Scientist: The target is the Ecp2 effector protein-like domain-containing protein from the Colletotrichum destructivum species complex.
Its sequence: MGVTPFPNAVCEPFTTSNNATVAVFRQDPVSSNKSHYMTIKMVTGHTIWNRNRAGKYEDDFCDNIRSTHSNSSSPRMPLIAECVAVKEWAVANAGHWVVSKKNLDKHKRVVLLAVGTCAFIVGATEENHADTGIIVSSKDVTKAMQDGIENPRLEGRVEVAGRFSCITGDGRDKVAANWYIANIETSDWDE
The starting binder, our first working design: MELDEDEEDLREYLKIIENLLKNRSGGKLTEEEIKEEILETFEDYLEKLGYDLSDFKDVKKEFV

A model of the two together, with the target as the first chain:
Amino acid sequence: MGVTPFPNAVCEPFTTSNNATVAVFRQDPVSSNKSHYMTIKMVTGHTIWNRNRAGKYEDDFCDNIRSTHSNSSSPRMPLIAECVAVKEWAVANAGHWVVSKKNLDKHKRVVLLAVGTCAFIVGATEENHADTGIIVSSKDVTKAMQDGIENPRLEGRVEVAGRFSCITGDGRDKVAANWYIANIETSDWDE
Amino acid sequence: MELDEDEEDLREYLKIIENLLKNRSGGKLTEEEIKEEILETFEDYLEKLGYDLSDFKDVKKEFV
């Protein structure tokens, strides 16, 4: 059991298209429970990953994707190569996170996926009206990551603040949410 | 933690999954396919969390 960069992360090896093996950290409290028993109540108060077995439903849950790239340079900014690995994992692994309202409100930002310096993070907006939180798919992550890493403003590094509208727990209504491509250790985006 | 409280929390979560399947399948899932996915989600989480599936038969009947 290694040290995780954020609570309830599952660490999984992932082979990139360049045949490099990286550690992918995914928000998943159900699967991160190894030697200690979590109750269902504890799990449902968190952000939960569900695999989309056989593509049973349309998983474009978020739309109206907008982004703003950072113009400043820092050695701690996400490396594009690690962000590419995040995107490749999201392409290869169909599923979604149910991001609970309680978890989102309490922590302000929730890390969904990370490789090295590069994390995909979601957060509530100042007008958070979702009663049941939001649902974000790996396809939504893929689209947001693609936008960020195809149009970098700094050589080899990228940092992005973004916004999209995602369905809520009723499976129908959409609410605005923030997303970020950032380094967890320097993630003071939107404070 | 009492099983009745765990049952209610599980129902709440499974309802979100049910809503997703019903409202986002674009008509591609039959009622039976929806029930199958809910059942798999239910059983997968209970097993991973170390619960006995037989202790949640009433919840299973509600969604299947």
The structures and outcomes we discuss are all computed, and no experiment has confirmed them.

Scientist: Round one is Tyr13Leu+Gly50Tyr. On the binder's first helix, Tyr13 lies against the target's Ile48 and Val98 and hydrogen-bonds to its Asn50. Gly50, in a loop, has no steady contact. Will the pair let the binder engage the target more strongly?

Colleague: No, less strongly, by prediction, so the working design stays. The variant's placement is too uncertain to read new contacts. Leucine is greasy but cannot hydrogen-bond to Asn50, which may matter, though Gly50Tyr could share the blame.

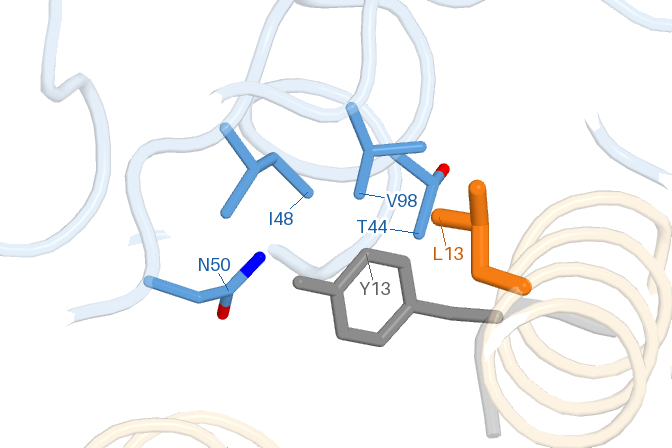
Close-up of Tyr13Leu with the target's Thr44, Ile48, Asn50 and Val98; the old side chain is gray, the new one orange and the target blue. Only one of the repeated predictions is pictured each time, with dashes for its possible hydrogen bonds; the discussion ignores those that don't recur across predictions.

Scientist: Next, Asp9Thr+Ile16Arg+Leu20Trp, all on helix 1. Asp9 touches the target's Lys41, Ile16 its Val98 and Gly169, and Leu20 its Phe61, His96 and Ile135. Does this variant hold on to the target more tightly?

Colleague: Seemingly not; its modelled grip stays similar, and the change isn't adopted. Thr9 meets the target's Ile40 and Thr44, Arg16 meets Asp170, and Trp20 keeps all of Leu20's contacts. Elsewhere, binder Glu33 gains a salt bridge with Lys56 while Glu37 loses one with Arg53. Gains and losses plausibly offset each other.

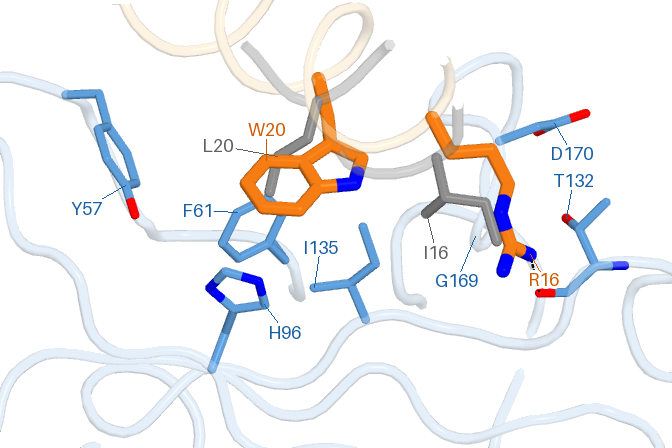
Close-up of Leu20Trp and Ile16Arg with the target's Tyr57, Phe61, His96, Thr132, Ile135, Gly169 and Asp170.

Scientist: Ile16 again, now as Ile16Met+Ser25Val. Ile16 still sits against Val98 and Gly169, and Ser25, in the loop after helix 1, only grazes the target's Lys56 and Tyr57. Would this make the binder better?

Colleague: Probably not; it looks worse in the predictions, and we keep what we had. No trustworthy contacts emerge for either new residue. Methionine is greasy like isoleucine, so the contacts don't explain the drop.

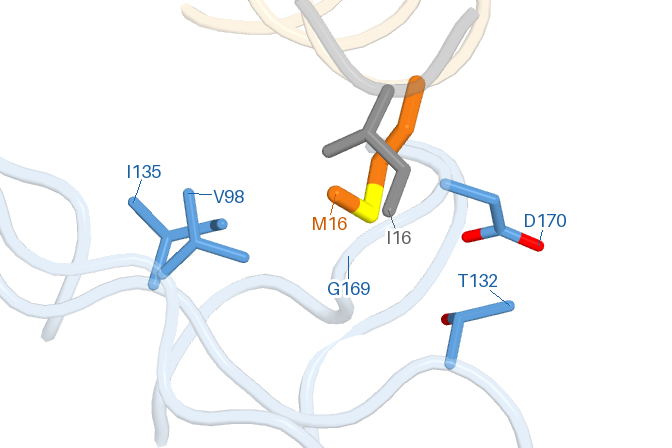
Close-up of Ile16Met with the target's Val98, Thr132, Ile135, Gly169 and Asp170.

Scientist: Then Ile16Asn+Asn19Gly. One helical turn past Ile16, Asn19 hydrogen-bonds through its side chain to the backbone of the target's Gly169 and touches Asp170. Does the change render the binder less effective at binding the target?

Colleague: Yes, probably less effective, according to the model, so it is dropped. The new arrangement can't be read reliably. Glycine has no side chain with which to replace Asn19's hydrogen bond, a likely cost, but Ile16Asn came along too.

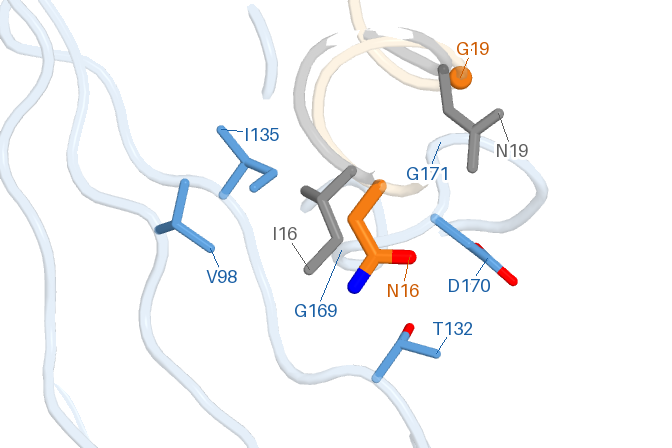
Close-up of Ile16Asn and Asn19Gly with the target's Val98, Thr132, Ile135, Gly169, Asp170 and Gly171.

Scientist: Now the loop after helix 1: Arg24Tyr+Lys28Tyr. Arg24 shares a backbone-to-backbone hydrogen bond with the target's Glu58, and its side chain bonds to the backbone of Asp60 and lies against Phe61 and Ile167. Lys28 brushes Glu58. Real talk, is this bad news for binding?

Colleague: Yes, predicted binding suffers, and the starting sequence remains our base. There is no dependable view of the two tyrosines. Together they remove two positive charges close to the acidic Glu58 and Asp60, which may be the problem.

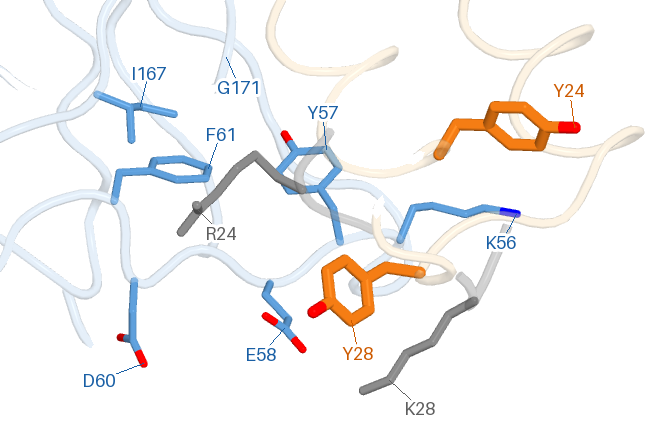
Close-up of Arg24Tyr and Lys28Tyr, the variant laid onto the earlier design's pose, with the target's Lys56, Tyr57, Glu58, Asp60, Phe61, Ile167 and Gly171.

Scientist: Consider Leu20Phe+Lys28Arg+Leu49Glu. Leu20 has its contacts with Phe61, His96 and Ile135, and Lys28 its light one with Glu58. Leu49, on helix 2, nestles against the target's Ile40 and Val43. Would the trio strengthen how the binder grips the target?

Colleague: No, it weakens the predicted grip, so nothing carries forward. The model doesn't settle on a clear interface. Leu49Glu puts a charge where a greasy side chain met greasy neighbors, a reasonable suspect, but the three changes can't be separated.

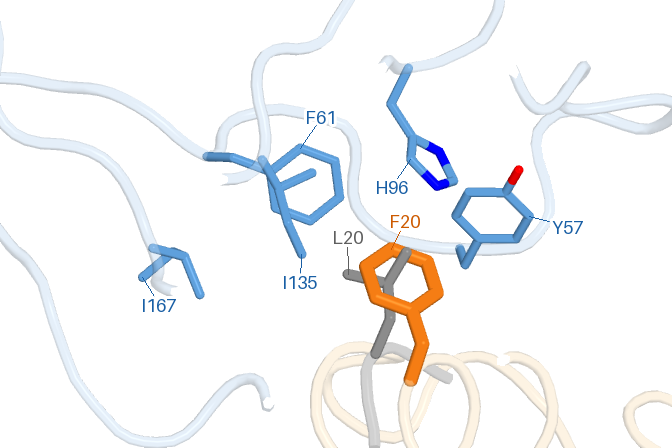
Close-up of Leu20Phe with the target's Tyr57, Phe61, His96, Ile135 and Ile167.

Scientist: Next is Leu29His+Glu37Asp+Glu40Ala. Leu29, in the loop, rests on the target's Lys56. Glu37 and Glu40, on helix 2, both form salt bridges with its Arg53. Will this let the binder engage the target more strongly?

Colleague: No, less strongly, in the computed ranking, and the working design is unchanged. The replacements' contacts remain unresolved. Aspartate keeps Glu37's charge on a shorter side chain, so it may reach Arg53 less easily; that is only one possible contributor.

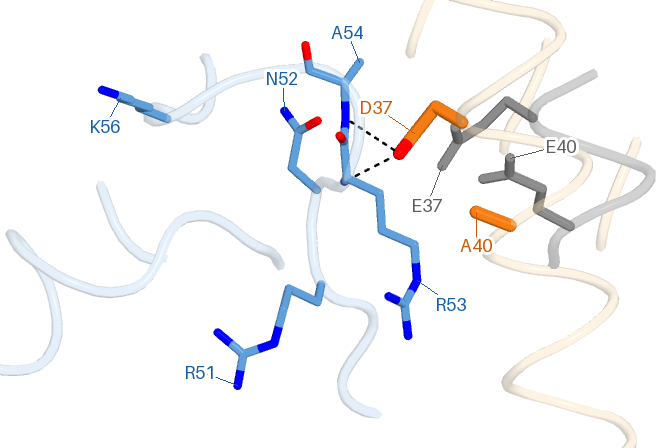
Close-up of Glu37Asp and Glu40Ala with the target's Arg51, Asn52, Arg53, Ala54 and Lys56.

Scientist: Leu29 returns in Leu29Ile+Tyr45Glu+Leu49Asn. It touches Lys56 as before, Tyr45 on helix 2 covers the target's Val30 and Ile48, and Leu49 meets Ile40 and Val43. Does this variant hold on to the target more tightly?

Colleague: Seemingly not; its grip loosens in the prediction, and we set it aside. The contacts made by the new side chains can't be stated with confidence. Tyr45Glu and Leu49Asn both place polar groups against greasy target residues, a plausible mismatch, with neither singled out.

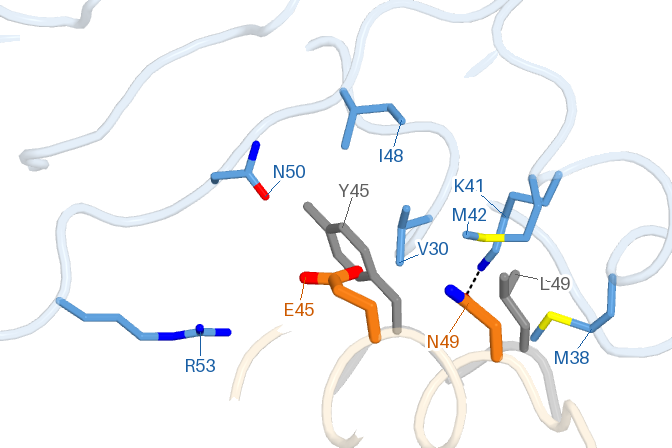
Close-up of Leu49Asn and Tyr45Glu with the target's Val30, Met38, Lys41, Met42, Ile48, Asn50 and Arg53.

Scientist: And Leu21Met+Ser25Tyr? Leu21, near the end of helix 1, leans on the target's Tyr57, while Ser25 has that slight contact with Lys56 and Tyr57. Would the change make the binder better?

Colleague: Probably not; it looks worse by computation, so both original residues stay. The variant's position at the interface is doubtful. Methionine is also greasy, and the known contacts don't tell us why the pair falls short.

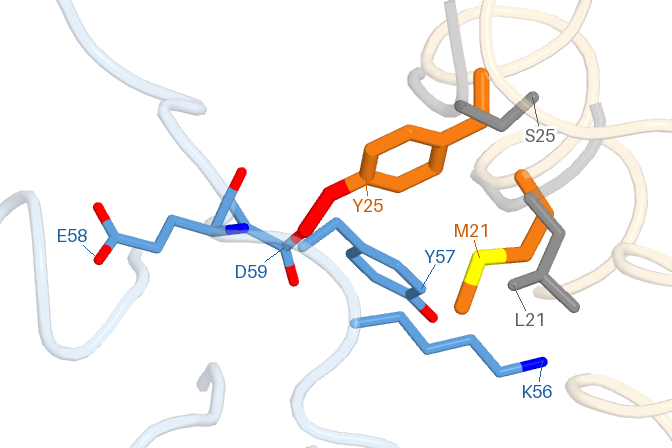
Close-up of Ser25Tyr and Leu21Met with the target's Lys56, Tyr57, Glu58 and Asp59.

Scientist: Now Asp9Tyr+Glu40Tyr. Asp9 touches Lys41, and Glu40 lies against Arg53 with its salt bridge. Does the change render the binder less effective at binding the target?

Colleague: No, more effective, and by a large predicted margin. It becomes the working design. Tyr9 still meets Lys41, and Tyr40 still meets Arg53, without the salt bridge. The bigger aromatic side chains may offer these long basic residues more contact surface, but the two effects aren't separated.

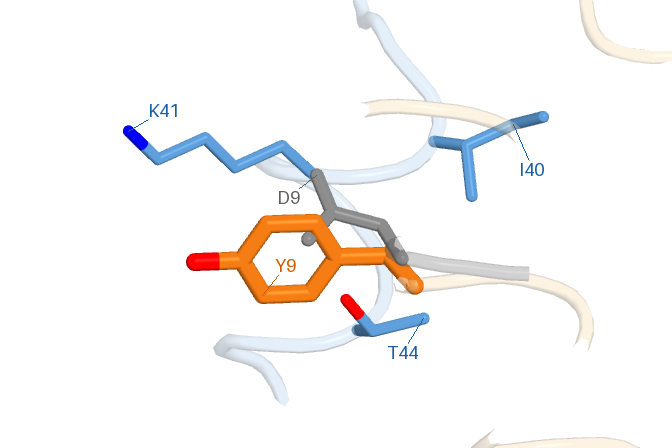
Close-up of Asp9Tyr with the target's Ile40, Lys41 and Thr44.

Scientist: On top of those two tyrosines, Glu36His+Glu37Lys. Glu36 has no steady contact with the target; its neighbor Glu37 has the salt bridge with Arg53. Real talk, is this bad news for binding?

Colleague: Yes, predicted binding suffers badly, and the double-tyrosine design stays in place. New contacts can't be assigned. Glu37Lys would set a positive charge near the positive Arg53, so repulsion is a likely factor, though Glu36His may contribute.

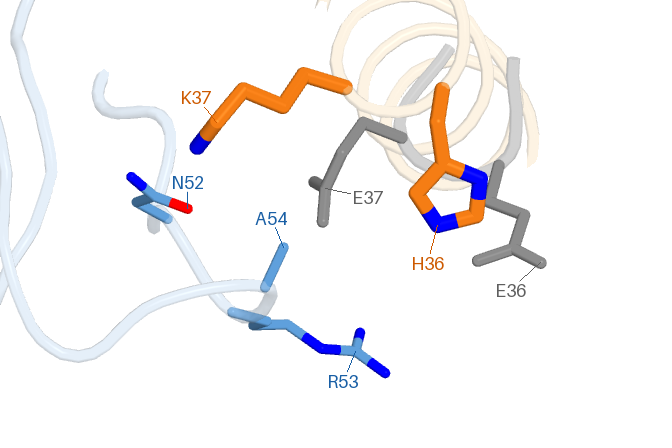
Close-up of Glu37Lys and Glu36His with the target's Asn52, Arg53 and Ala54.

Scientist: Then Tyr9Trp+Tyr45Glu+Phe56Trp. Tyr9 touches Lys41, and Tyr45 now covers the target's Val30, Val43 and Ile48. Phe56, on helix 3, sits on Ile40. Would this strengthen how the binder grips the target?

Colleague: No, it weakens the modelled grip severely, and all three residues stay as they were. The predicted interface is too unsettled to describe. A charged glutamate facing three greasy residues again looks unfavorable, but two other changes accompany it.

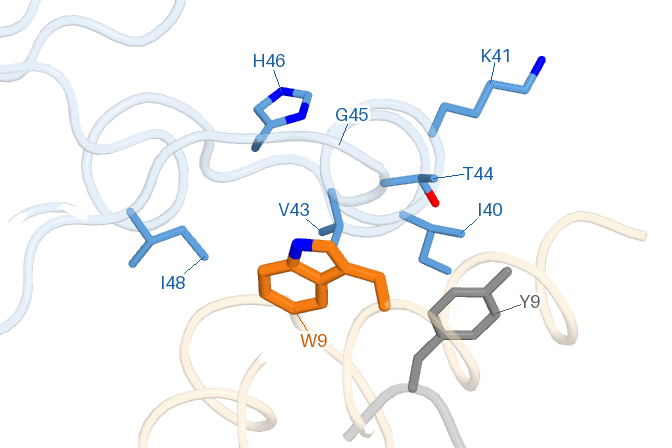
Close-up of Tyr9Trp with the target's Ile40, Lys41, Val43, Thr44, Gly45, His46 and Ile48.

Scientist: What about Glu37Ser+Phe56Met, with Glu37 bridging to Arg53 and Phe56 against Ile40? Will it let the binder engage the target more strongly?

Colleague: No, far less strongly, the predictions say, so we pass it over. Neither new side chain has a reliable placement. Serine carries no charge to pair with Arg53, which may hurt, but Phe56Met could matter as well.

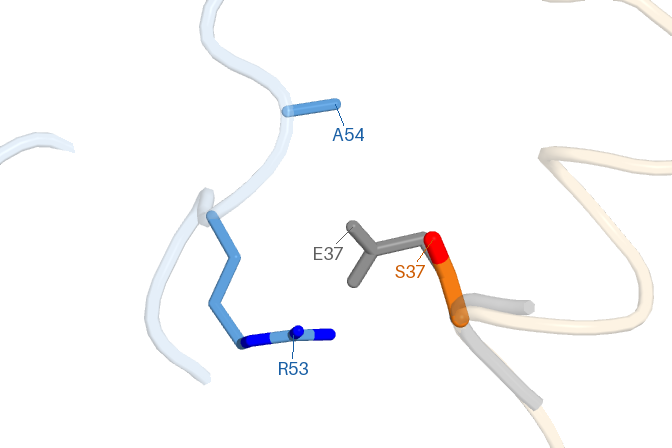
Close-up of Glu37Ser, the variant laid onto the earlier design's pose, with the target's Arg53 and Ala54.

Scientist: Asn23Tyr+Gly26Pro comes next. Asn23 ends helix 1 and Gly26 is in the following loop; in the working design neither has a steady contact with the target. Does the variant hold on to the target more tightly?

Colleague: Seemingly yes, and much more tightly in the model; this is the new working design. Tyr23 reaches the target's Gly171 and Arg172, with a hydrogen bond to the latter, and Pro26 meets Tyr57 and Glu58. Two idle positions now touch the target, a likely reason for the gain, though their shares are unknown.

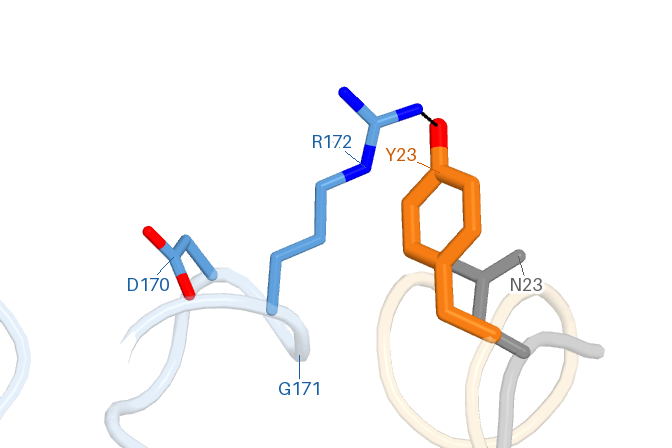
Close-up of Asn23Tyr with the target's Asp170, Gly171 and Arg172.

Scientist: Building on that, Asp6Gln+Tyr9Asp+Glu40's replacement, Tyr40Ile. On helix 1, Asp6 touches Ile40 and hydrogen-bonds to the backbone of Lys41, and Tyr9 meets Lys41 and Thr44. Tyr40 lies on Arg53. Would this make the binder better?

Colleague: Probably, yes; the predicted gain is plain, and the change is carried forward. Asp9, the starting residue restored, now forms a salt bridge with the target's Lys102 and hydrogen-bonds to the backbone of Gly45. Gln6 and Ile40 make only slight contact with Lys41 and Arg53. The new charge pairing may help, but the trio was tested together.

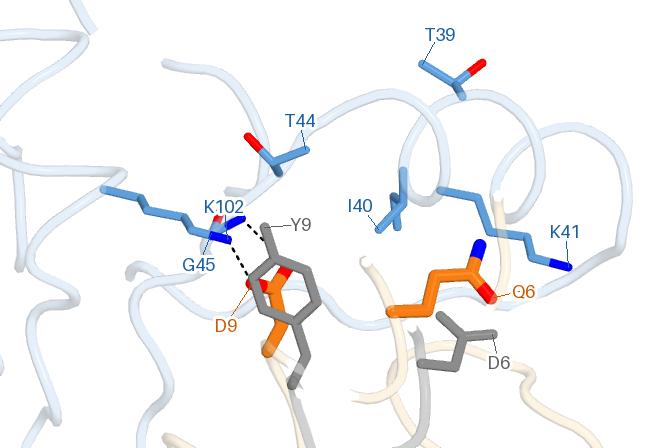
Close-up of Tyr9Asp and Asp6Gln with the target's Thr39, Ile40, Lys41, Thr44, Gly45 and Lys102.

Scientist: Next, Arg24His+Leu49Phe. Arg24 now also has a salt bridge with Glu58 and side-chain hydrogen bonds to the backbones of Gly171 and Arg172. Leu49 touches the target's Pro29 and His46. Does the change render the binder less effective at binding the target?

Colleague: No; equally effective, as far as the model can tell, so the working design stands. His24 loses the salt bridge and the Arg172 bond but still hydrogen-bonds to Glu58 and to Gly171's backbone. Phe49 keeps Leu49's contacts and adds Ile48. Retaining much of the original polar and greasy contact may explain the tie.

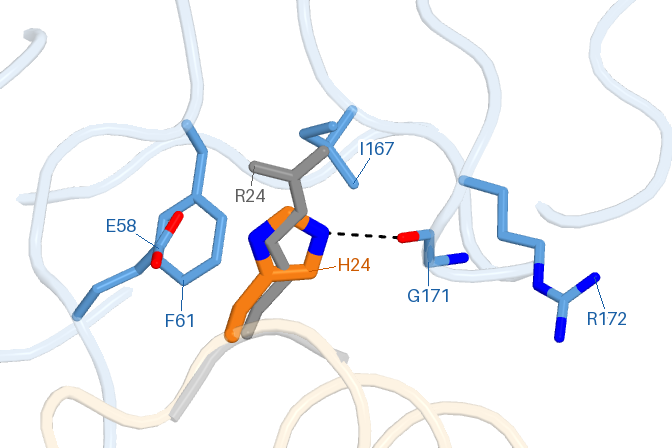
Close-up of Arg24His with the target's Glu58, Phe61, Ile167, Gly171 and Arg172.

Scientist: And Tyr23Trp+Lys48Tyr+Tyr51Phe? Tyr23 touches Gly171 and Arg172. Lys48, on helix 2, bridges to the target's Asp28, touches Val30 and hydrogen-bonds to Trp49's backbone. Tyr51, in a loop, lies against Tyr37 and Lys41. Real talk, is this bad news for binding?

Colleague: Yes, predicted binding suffers heavily, and the change is rejected. Trp23 keeps only Arg172, Tyr48 meets Val30 and Lys34, and Phe51 shifts to Thr39 and Ile40. Tyrosine cannot supply the positive charge that paired with Asp28, a probable cost, though not an isolated one.

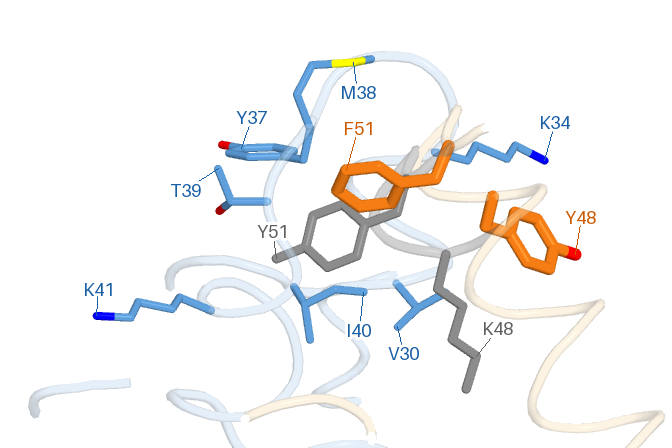
Close-up of Lys48Tyr and Tyr51Phe with the target's Val30, Lys34, Tyr37, Met38, Thr39, Ile40 and Lys41.

Scientist: So which design ends up best?

Colleague: The one from the Asp6Gln+Tyr9Asp+Tyr40Ile round, predicted to be far better than the start. It differs from the start by Asp6Gln, Asn23Tyr, Gly26Pro and Glu40Ile.
Its sequence: MELDEQEEDLREYLKIIENLLKYRSPGKLTEEEIKEEILITFEDYLEKLGYDLSDFKDVKKEFV

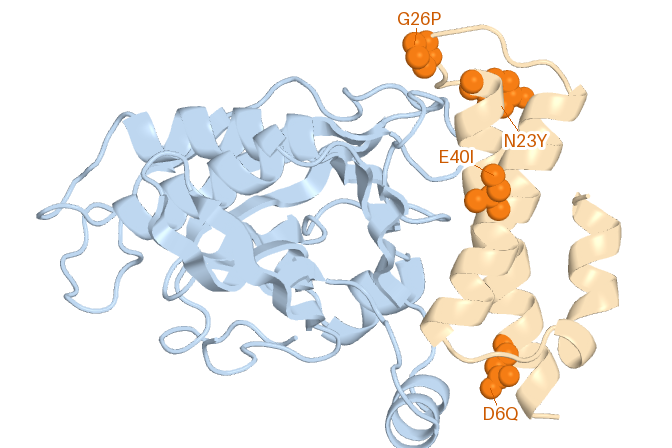
The whole final complex, with the target pale blue, the binder pale orange and the side chains that differ from the start as orange spheres.

Scientist: What does this target want from a binder?

Colleague: The predictions favor a first helix with a largely greasy face: Tyr13, Ile16, Leu20 and Leu21 against the target's Ile48, Val98, Ile135 and Tyr57. That face has some give, since the round with Ile16Arg and Leu20Trp came out even. Among them, Asn19 should keep a side chain able to hydrogen-bond to Gly169's backbone, and an acid at position 9 can pair with Lys102.

Scientist: And beyond that helix?

Colleague: An aromatic Tyr23 and a compact Pro26 are favored as a pair. Position 24 wants a side chain that can hydrogen-bond near Glu58 and Gly171: arginine suits, and histidine held level alongside Leu49Phe. On helix 2, keep Tyr45 and a greasy residue at 49 for the target's Ile48, Pro29 and His46, and a positive charge at 48 for Asp28.

Scientist: What should we avoid?

Colleague: Acidic or polar replacements at 45 and 49, and loss of the charge at 48; every round containing one is predicted to be worse. Be wary of altering Glu37 too: all three replacements fell in losing rounds, though it makes no steady contact in the final model. These changes always came in company, so treat each as a caution, not a proven cause.